Editing a minibinder against a Vibrio DUF1840 protein

The target was a DUF1840 domain-containing protein from Vibrio.

Target sequence: MLVKFSCKSYSNIIMFHDIASHMLKMMGQSTNIPGVIEAEDVPSALEHLQQSLKHESDLPEIESFEDDEDVMGNAVSLKNRALPLIELLSAASRDKCDVMWDKE

Starting binder sequence: SRERAYLLLEMESGEPLILFLEAPADDESGFREVREALRSIVRKHKITRAHVLAAADAESLADVVRDVLKSSGVPFPFQYIPLN

Predicted starting complex, target first:
């Protein structure tokens, strides 16, 4: 199942349901679909998402003992997992619009 | 490990659509799900062009995406772009 995130000021973002549920948890939101974040609550949802991503990328991994500096790719991958959603929330926060999600 | 990619698509209306794709590495069923989801999106939203495929350590996923776009007749003039 695919989930769509939308607001008036950014492109719609589509992702798999399990990924969307994880993102919603990191935003401090209910994982019920459909849902909405009212405009006044968008800045705190963005902050919660960014804090959750920072915490998750700081977690030690067994494979952090790698000899190669390429281990940095995993941290980048976690950040990249949420990048478009961060941009959507940032645009909605700036333009004071609601953020919605629903089944695609 | 998981492969991840963002895909910036253009609908027939000219409006952009962002698709986030993820699959476990070397997971045939995960790649099959990505293939079917992308085909569904292309058809449902009448995708006319793909502008960007941005991925990190996602060569297999990128190949799946390129294969689906090619077989669906969706032009993809831009190259794979590594995410920062």
């Amino acid at each position: 199942m695919l989930v769509k995130f939308s607001c008036k000021s950014y492109s719609n973002i589509i992702m798999f349901h399990d990924i969307a549920s994880h993102m919603l948890k990191m935003m401090g939101q209910s994982t019920n679909i459909p849902g909405v974040i009212e405009a006044e609550d968008v800045p705190s949802a963005l902050e919660h998402l960014q804090q959750s991503l920072k915490h998750e990328s700081d977690l030690p991994e067994i494979e952090s003992f790698e000899d190669d500096e390429d281990v940095m790719g995993n941290a980048v991958s976690l950040k990249n997992r949420a990048l478009p959603l961060i941009e959507l929330l940032s645009a909605a926060s700036r333009d004071k619009c609601d953020v919605m999600w629903d089944k695609e | 490990s998981r492969e991840r990619a963002y895909l910036l698509l253009e609908m027939e209306s000219g409006e952009p659509l962002i698709l986030f794709l993820e699959a476990p590495a070397d997971d045939e069923s995960g790649f099959r799900e990505v293939r079917e989801a992308l085909r569904s999106i292309v058809r449902k939203h009448k995708i006319t062009r793909a502008h960007v495929l941005a991925a990190a350590d996602a060569e297999s996923l990128a190949d799946v995406v390129r294969d689906v776009l090619k077989s669906s007749g969706v032009p993809f003039p831009f190259q794979y772009i590594p995410l920062n």

All structures and binding changes described here are computational predictions rather than experimental observations.

The first variant changed binder Leu19 to Lys, in the second strand, where the leucine lay against target Ile14. Predicted binding was much weaker than for the starting design, which remained the template, the best design so far and the base for the next edit. The variant could not be placed reliably on the target. A charged side chain was probably a poor partner for the nonpolar isoleucine.

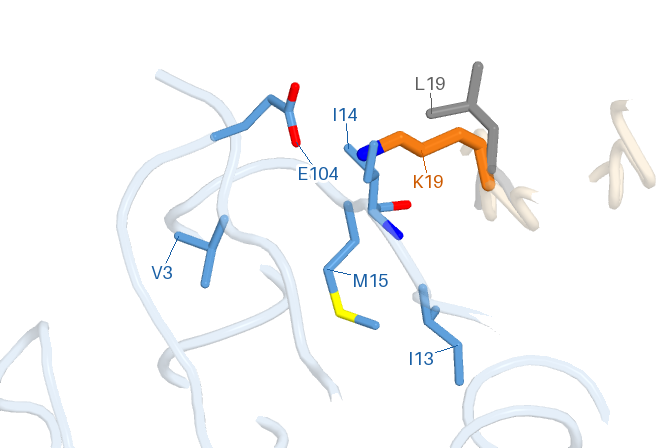
Leu19 to Lys, overlaid on the template's pose, with the old side chain gray, the new one orange and target residues, including Ile13, Ile14 and Met15, blue. Each close-up shows one of several predicted models, with close polar atoms joined by dashes; the text goes by what most predictions agree on, which may be fewer bonds.

Next came His45 to Asp, in the binder's first helix. The histidine had formed a hydrogen bond with target Glu104. The modelled interface deteriorated sharply, and no dependable arrangement of the two chains emerged. Aspartate would have put a negative charge beside the glutamate, plausibly turning an attraction into a repulsion.

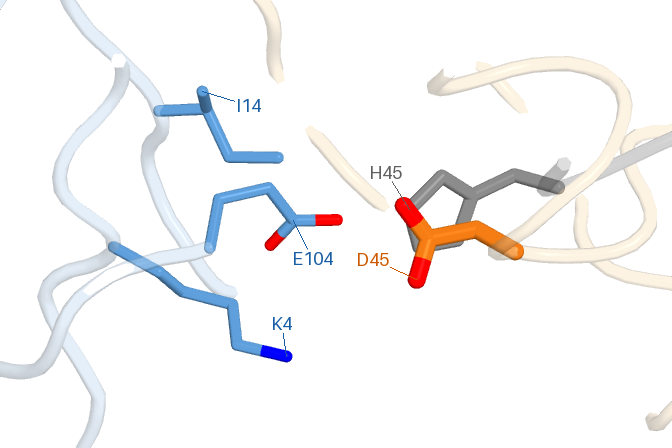
His45 to Asp, with target Lys4, Ile14 and Glu104.

The neighboring edit, Lys44 to Phe, replaced a binder residue that held target Glu104 through both a salt bridge and a hydrogen bond to its backbone. This gave far weaker predicted binding and left the binder's position uncertain. A phenyl ring offers neither a charge nor a hydrogen-bond donor, which likely explains the loss.

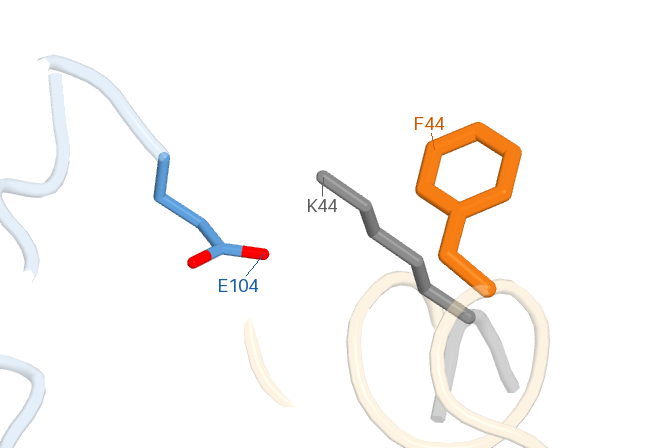
Lys44 to Phe, with target Glu104.

In the second strand, binder Glu22 touched target Ile19 and formed a salt bridge with target Arg81. With Glu22 to Lys, the modelled interface deteriorated greatly. The complex was too uncertain to read new contacts from, but reversing the charge would have set two positive side chains near each other.

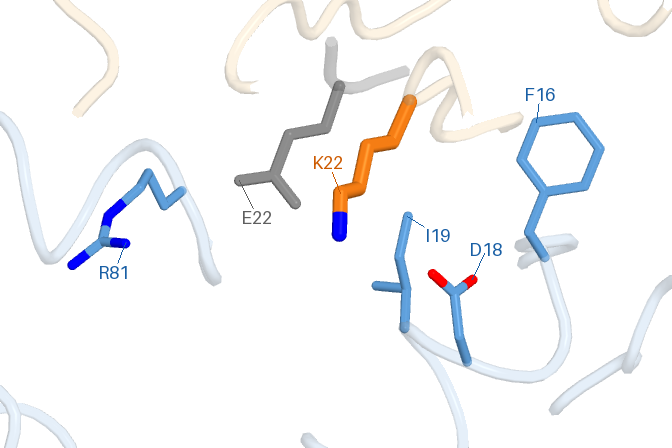
Glu22 to Lys, with target Phe16, Asp18, Ile19 and Arg81.

The following variant carried Ile41 to Met, at a helix position that rested on target Leu2, Ile14 and Glu104. Predicted binding was much weaker. Methionine reached the same three residues, although binder Ala37 lost its contact with target Leu2. The site may prefer the compact, branched shape of isoleucine to a longer, more flexible chain, even a hydrophobic one.

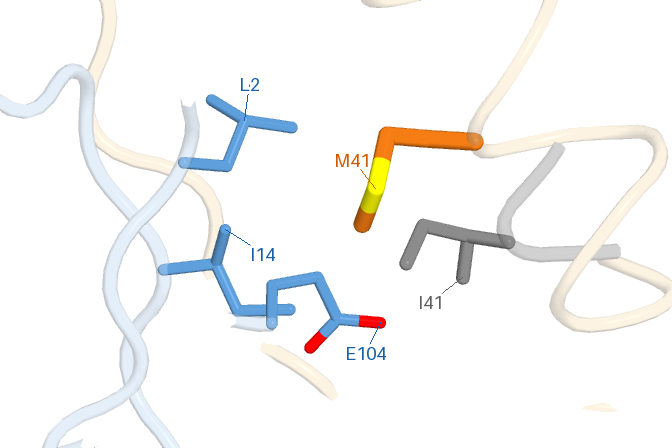
Ile41 to Met, with target Leu2, Ile14 and Glu104.

Phe20 to Glu altered a binder strand residue whose backbone hydrogen-bonded to that of target Ile14 and whose ring met target Met15, Ile19 and Arg81. The modelled interface deteriorated. Glutamate kept the backbone bond and the Met15 contact but lost the other two, and binder Ile18 no longer touched target Pro84. No salt bridge to Arg81 appeared in exchange, suggesting that this spot called for nonpolar bulk more than for charge.

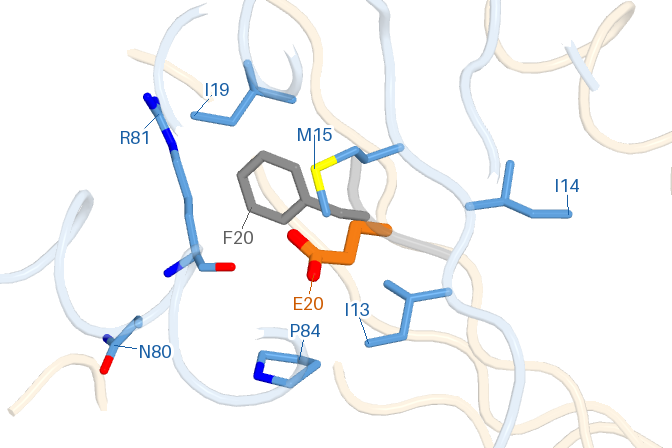
Phe20 to Glu, with target residues including Ile14, Met15, Ile19, Arg81 and Pro84.

One step along the strand, Leu21 to Glu replaced a side chain that only grazed target Phe16. The result was far weaker predicted binding, without a trustworthy model of the complex. So light a contact hardly explains this. The leucine may have supported the binder's own fold, or a charge may have been unwelcome near the target's ring.

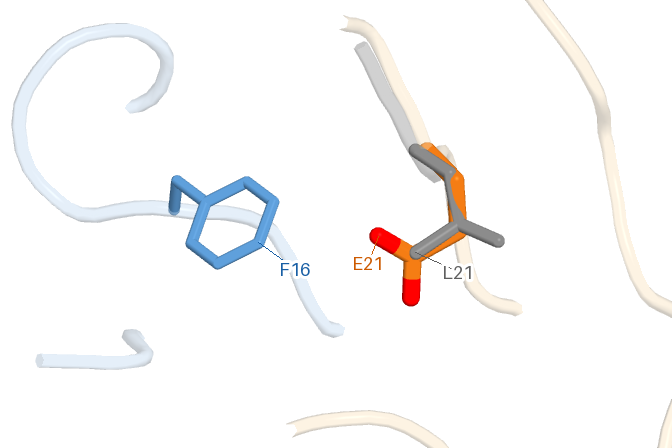
Leu21 to Glu, overlaid on the template's pose, with target Phe16.

Binder Ile18 sat against target Tyr10, Ser11, Ile13 and Pro84, while its backbone paired with those of target Asn12 and Ile14. Changing Ile18 to Met made the modelled interface deteriorate severely. Methionine preserved the backbone bonds and all the packing except that on Ser11, a small difference for so large an effect. Isoleucine branches close to the backbone and favors strand geometry, so it may have held this segment in shape better.

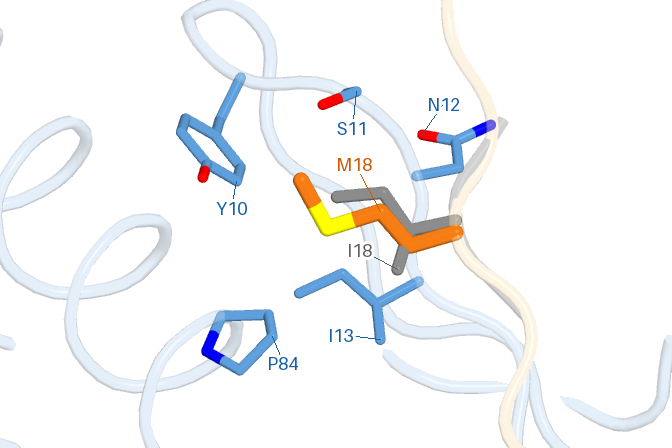
Ile18 to Met, with target Tyr10, Ser11, Asn12, Ile13 and Pro84.

In the binder's helix, Glu33 to Arg changed a residue that leaned on target Phe16. Predicted binding was stronger. Arginine retained that contact and added a salt bridge with target Asp18. The gain probably came from offering the aspartate a positive partner in place of a negative neighbor. This variant became the template, carrying Arg33 forward.

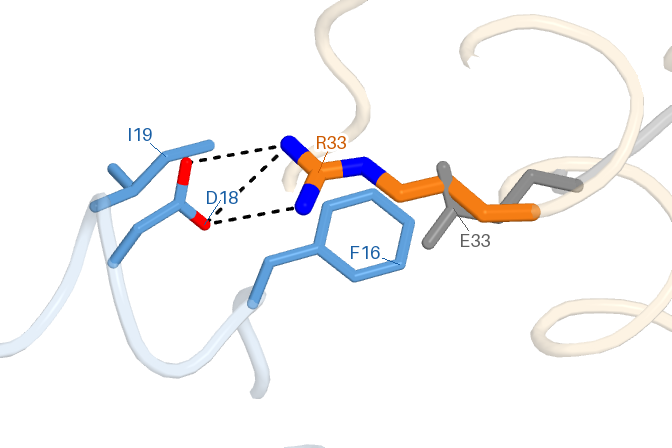
Glu33 to Arg, with target Phe16, Asp18 and Ile19.

On this template, Ile41 to Tyr revisited the helix residue in contact with target Leu2, Ile14 and Glu104. A large deterioration of the modelled interface followed, and the binder had no well-defined placement. The ring may have been too bulky. Together with the methionine result, this suggested a site closely fitted to isoleucine.

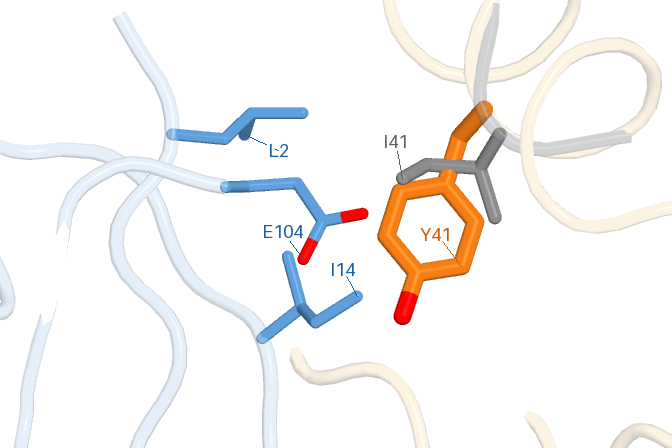
Ile41 to Tyr, overlaid on the template's pose, with target Leu2, Ile14 and Glu104.

The next edit was His45 to Gln, where the binder's histidine both touched target Glu104 and hydrogen-bonded to it. Predicted binding was weaker. Glutamine still made a hydrogen bond to Glu104, but binder Lys44 lost both of its bonds to that residue, and binder Leu21 came away from target Phe16. Since neither aspartate nor glutamine matched it, the histidine ring may have helped position Glu104 for the neighboring lysine.

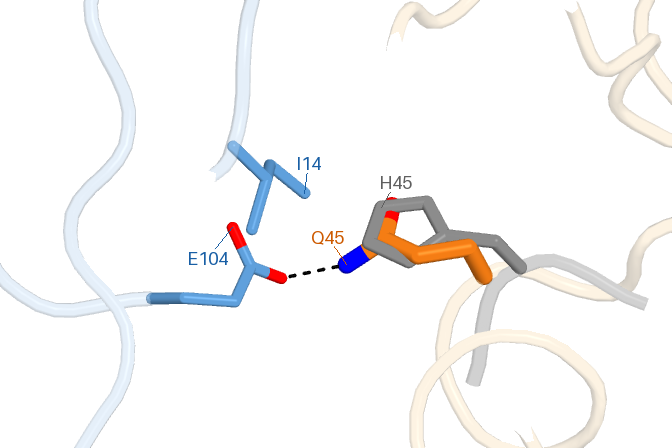
His45 to Gln, with target Ile14 and Glu104.

Pro16 to Tyr affected the early part of the binder's second strand, where proline contacted target Ser11. The modelled interface deteriorated heavily, leaving no reliable view of the tyrosine's contacts. Losing proline's backbone constraint or crowding the site with a large ring could each have contributed.

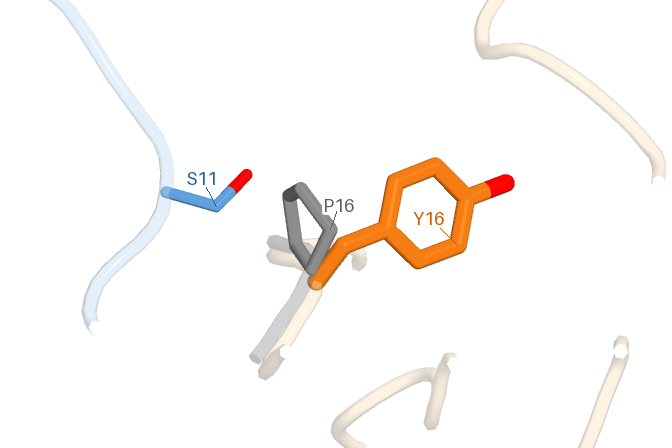
Pro16 to Tyr, overlaid on the template's pose, with target Ser11.

Binder Ala37 faced target Leu2 and Phe16 from the helix and touched both. For Ala37 to Tyr, predicted binding was far weaker, and the chains found no convincing fit. A space occupied by a methyl group probably could not take an aromatic ring without pushing the helix away.

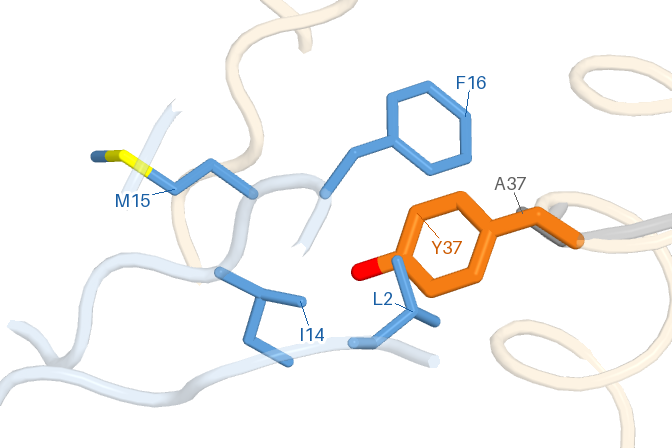
Ala37 to Tyr, overlaid on the template's pose, with target Leu2, Ile14, Met15 and Phe16.

Leu83 to Ala shortened a loop residue near the binder's C-terminus. The leucine had touched target Asn80 in the starting design but had no consistent target contact in the current template. The modelled interface improved. Alanine likewise made no lasting contact, and the binder shifted on the target. The smaller side chain may have allowed a better seating, though the contacts do not explain the gain. This variant, with both Arg33 and Ala83, became the template.

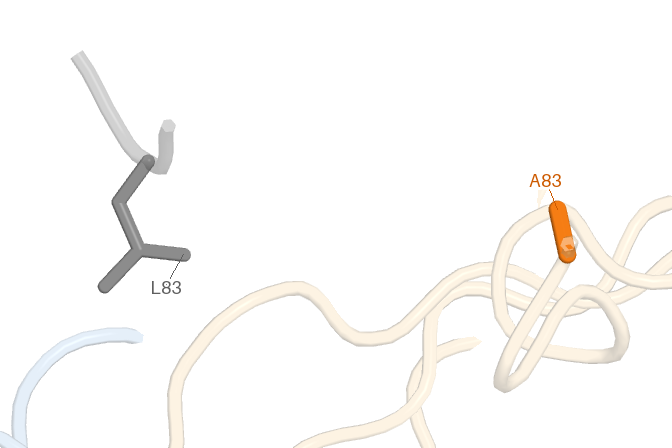
Leu83 to Ala, with the previous binder overlaid on the new pose and no target residue near enough to be drawn.

Back in the second strand, Leu17 to Tyr replaced a binder side chain lying on target Ile14. Predicted binding became much weaker. Tyrosine kept that contact and also touched and hydrogen-bonded to target Asn12. However, the binder moved: its Tyr6 lost both packing and a backbone hydrogen bond with target Arg81, and its Ile18 parted from target Ile13. Accommodating the ring apparently cost more elsewhere than the new bond returned.

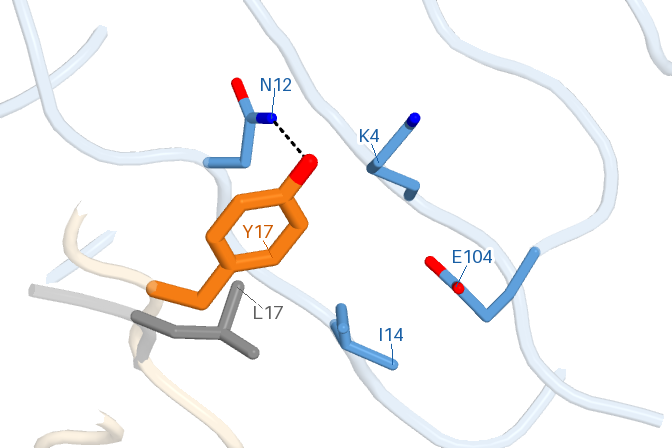
Leu17 to Tyr, with target Lys4, Asn12, Ile14 and Glu104.

With Ala37 to Leu, the binder alanine against target Leu2 and Phe16 was exchanged for a larger aliphatic residue. The modelled interface deteriorated markedly, and the binding arrangement was unresolved. Leucine suited those neighbors chemically, so, as with tyrosine, size was the likely obstacle.

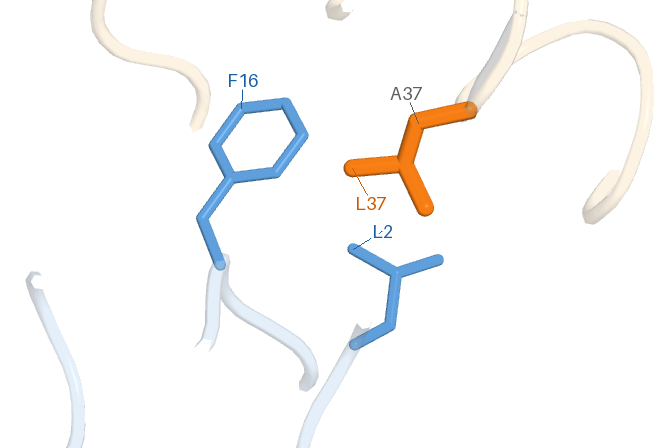
Ala37 to Leu, overlaid on the template's pose, with target Leu2 and Phe16.

The best design overall combined Glu33 to Arg with Leu83 to Ala. Its predicted binding was much stronger than that of the starting design, and its interface was modelled with confidence.

Final binder sequence: SRERAYLLLEMESGEPLILFLEAPADDESGFRRVREALRSIVRKHKITRAHVLAAADAESLADVVRDVLKSSGVPFPFQYIPAN

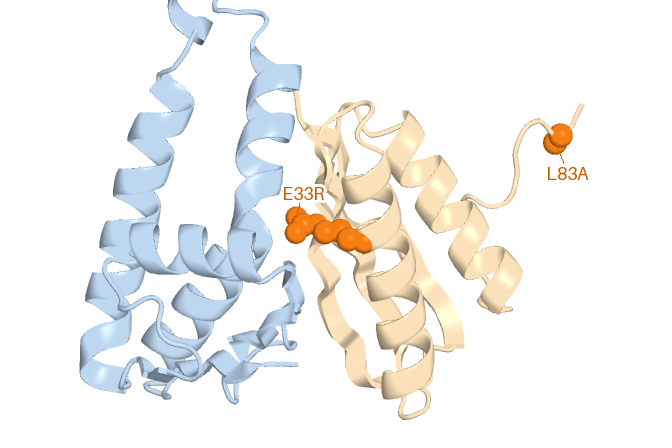
The whole final complex, with the target pale blue, the binder pale orange and the edited side chains, Arg33 and Ala83, as orange spheres.

For this target, the predictions favored a binder strand that paired, through the backbones of Ile18 and Phe20, with target Asn12 and Ile14. Its side chains did best as they began: branched Ile18 against target Tyr10, Ser11, Ile13 and Pro84, aromatic Phe20 against target Met15 and Ile19, and leucines at 17, 19 and 21. Pro16 and Glu22 were also preferred to their replacements, although the final model no longer showed their respective contacts with target Ser11 and Arg81. In the first strand, binder Arg4 hydrogen-bonded to target Ser77, and binder Tyr6 to the target backbone from Asn80 to Ala82, but neither was tested by an edit.

On the helix, the predictions favored a small residue at 37 and isoleucine at 41 over the nonpolar patch of target Leu2, Ile14 and Phe16. Flanking these, they favored partners for the target's acids: Arg33 for Asp18, and Lys44 with His45 for Glu104. Alanine was preferred at loop position 83, for unclear reasons. They disfavored charges in the strand's hydrophobic stretch, like charges facing each other, and extra bulk or altered shape at closely fitted positions, even when the new side chain gained a hydrogen bond of its own.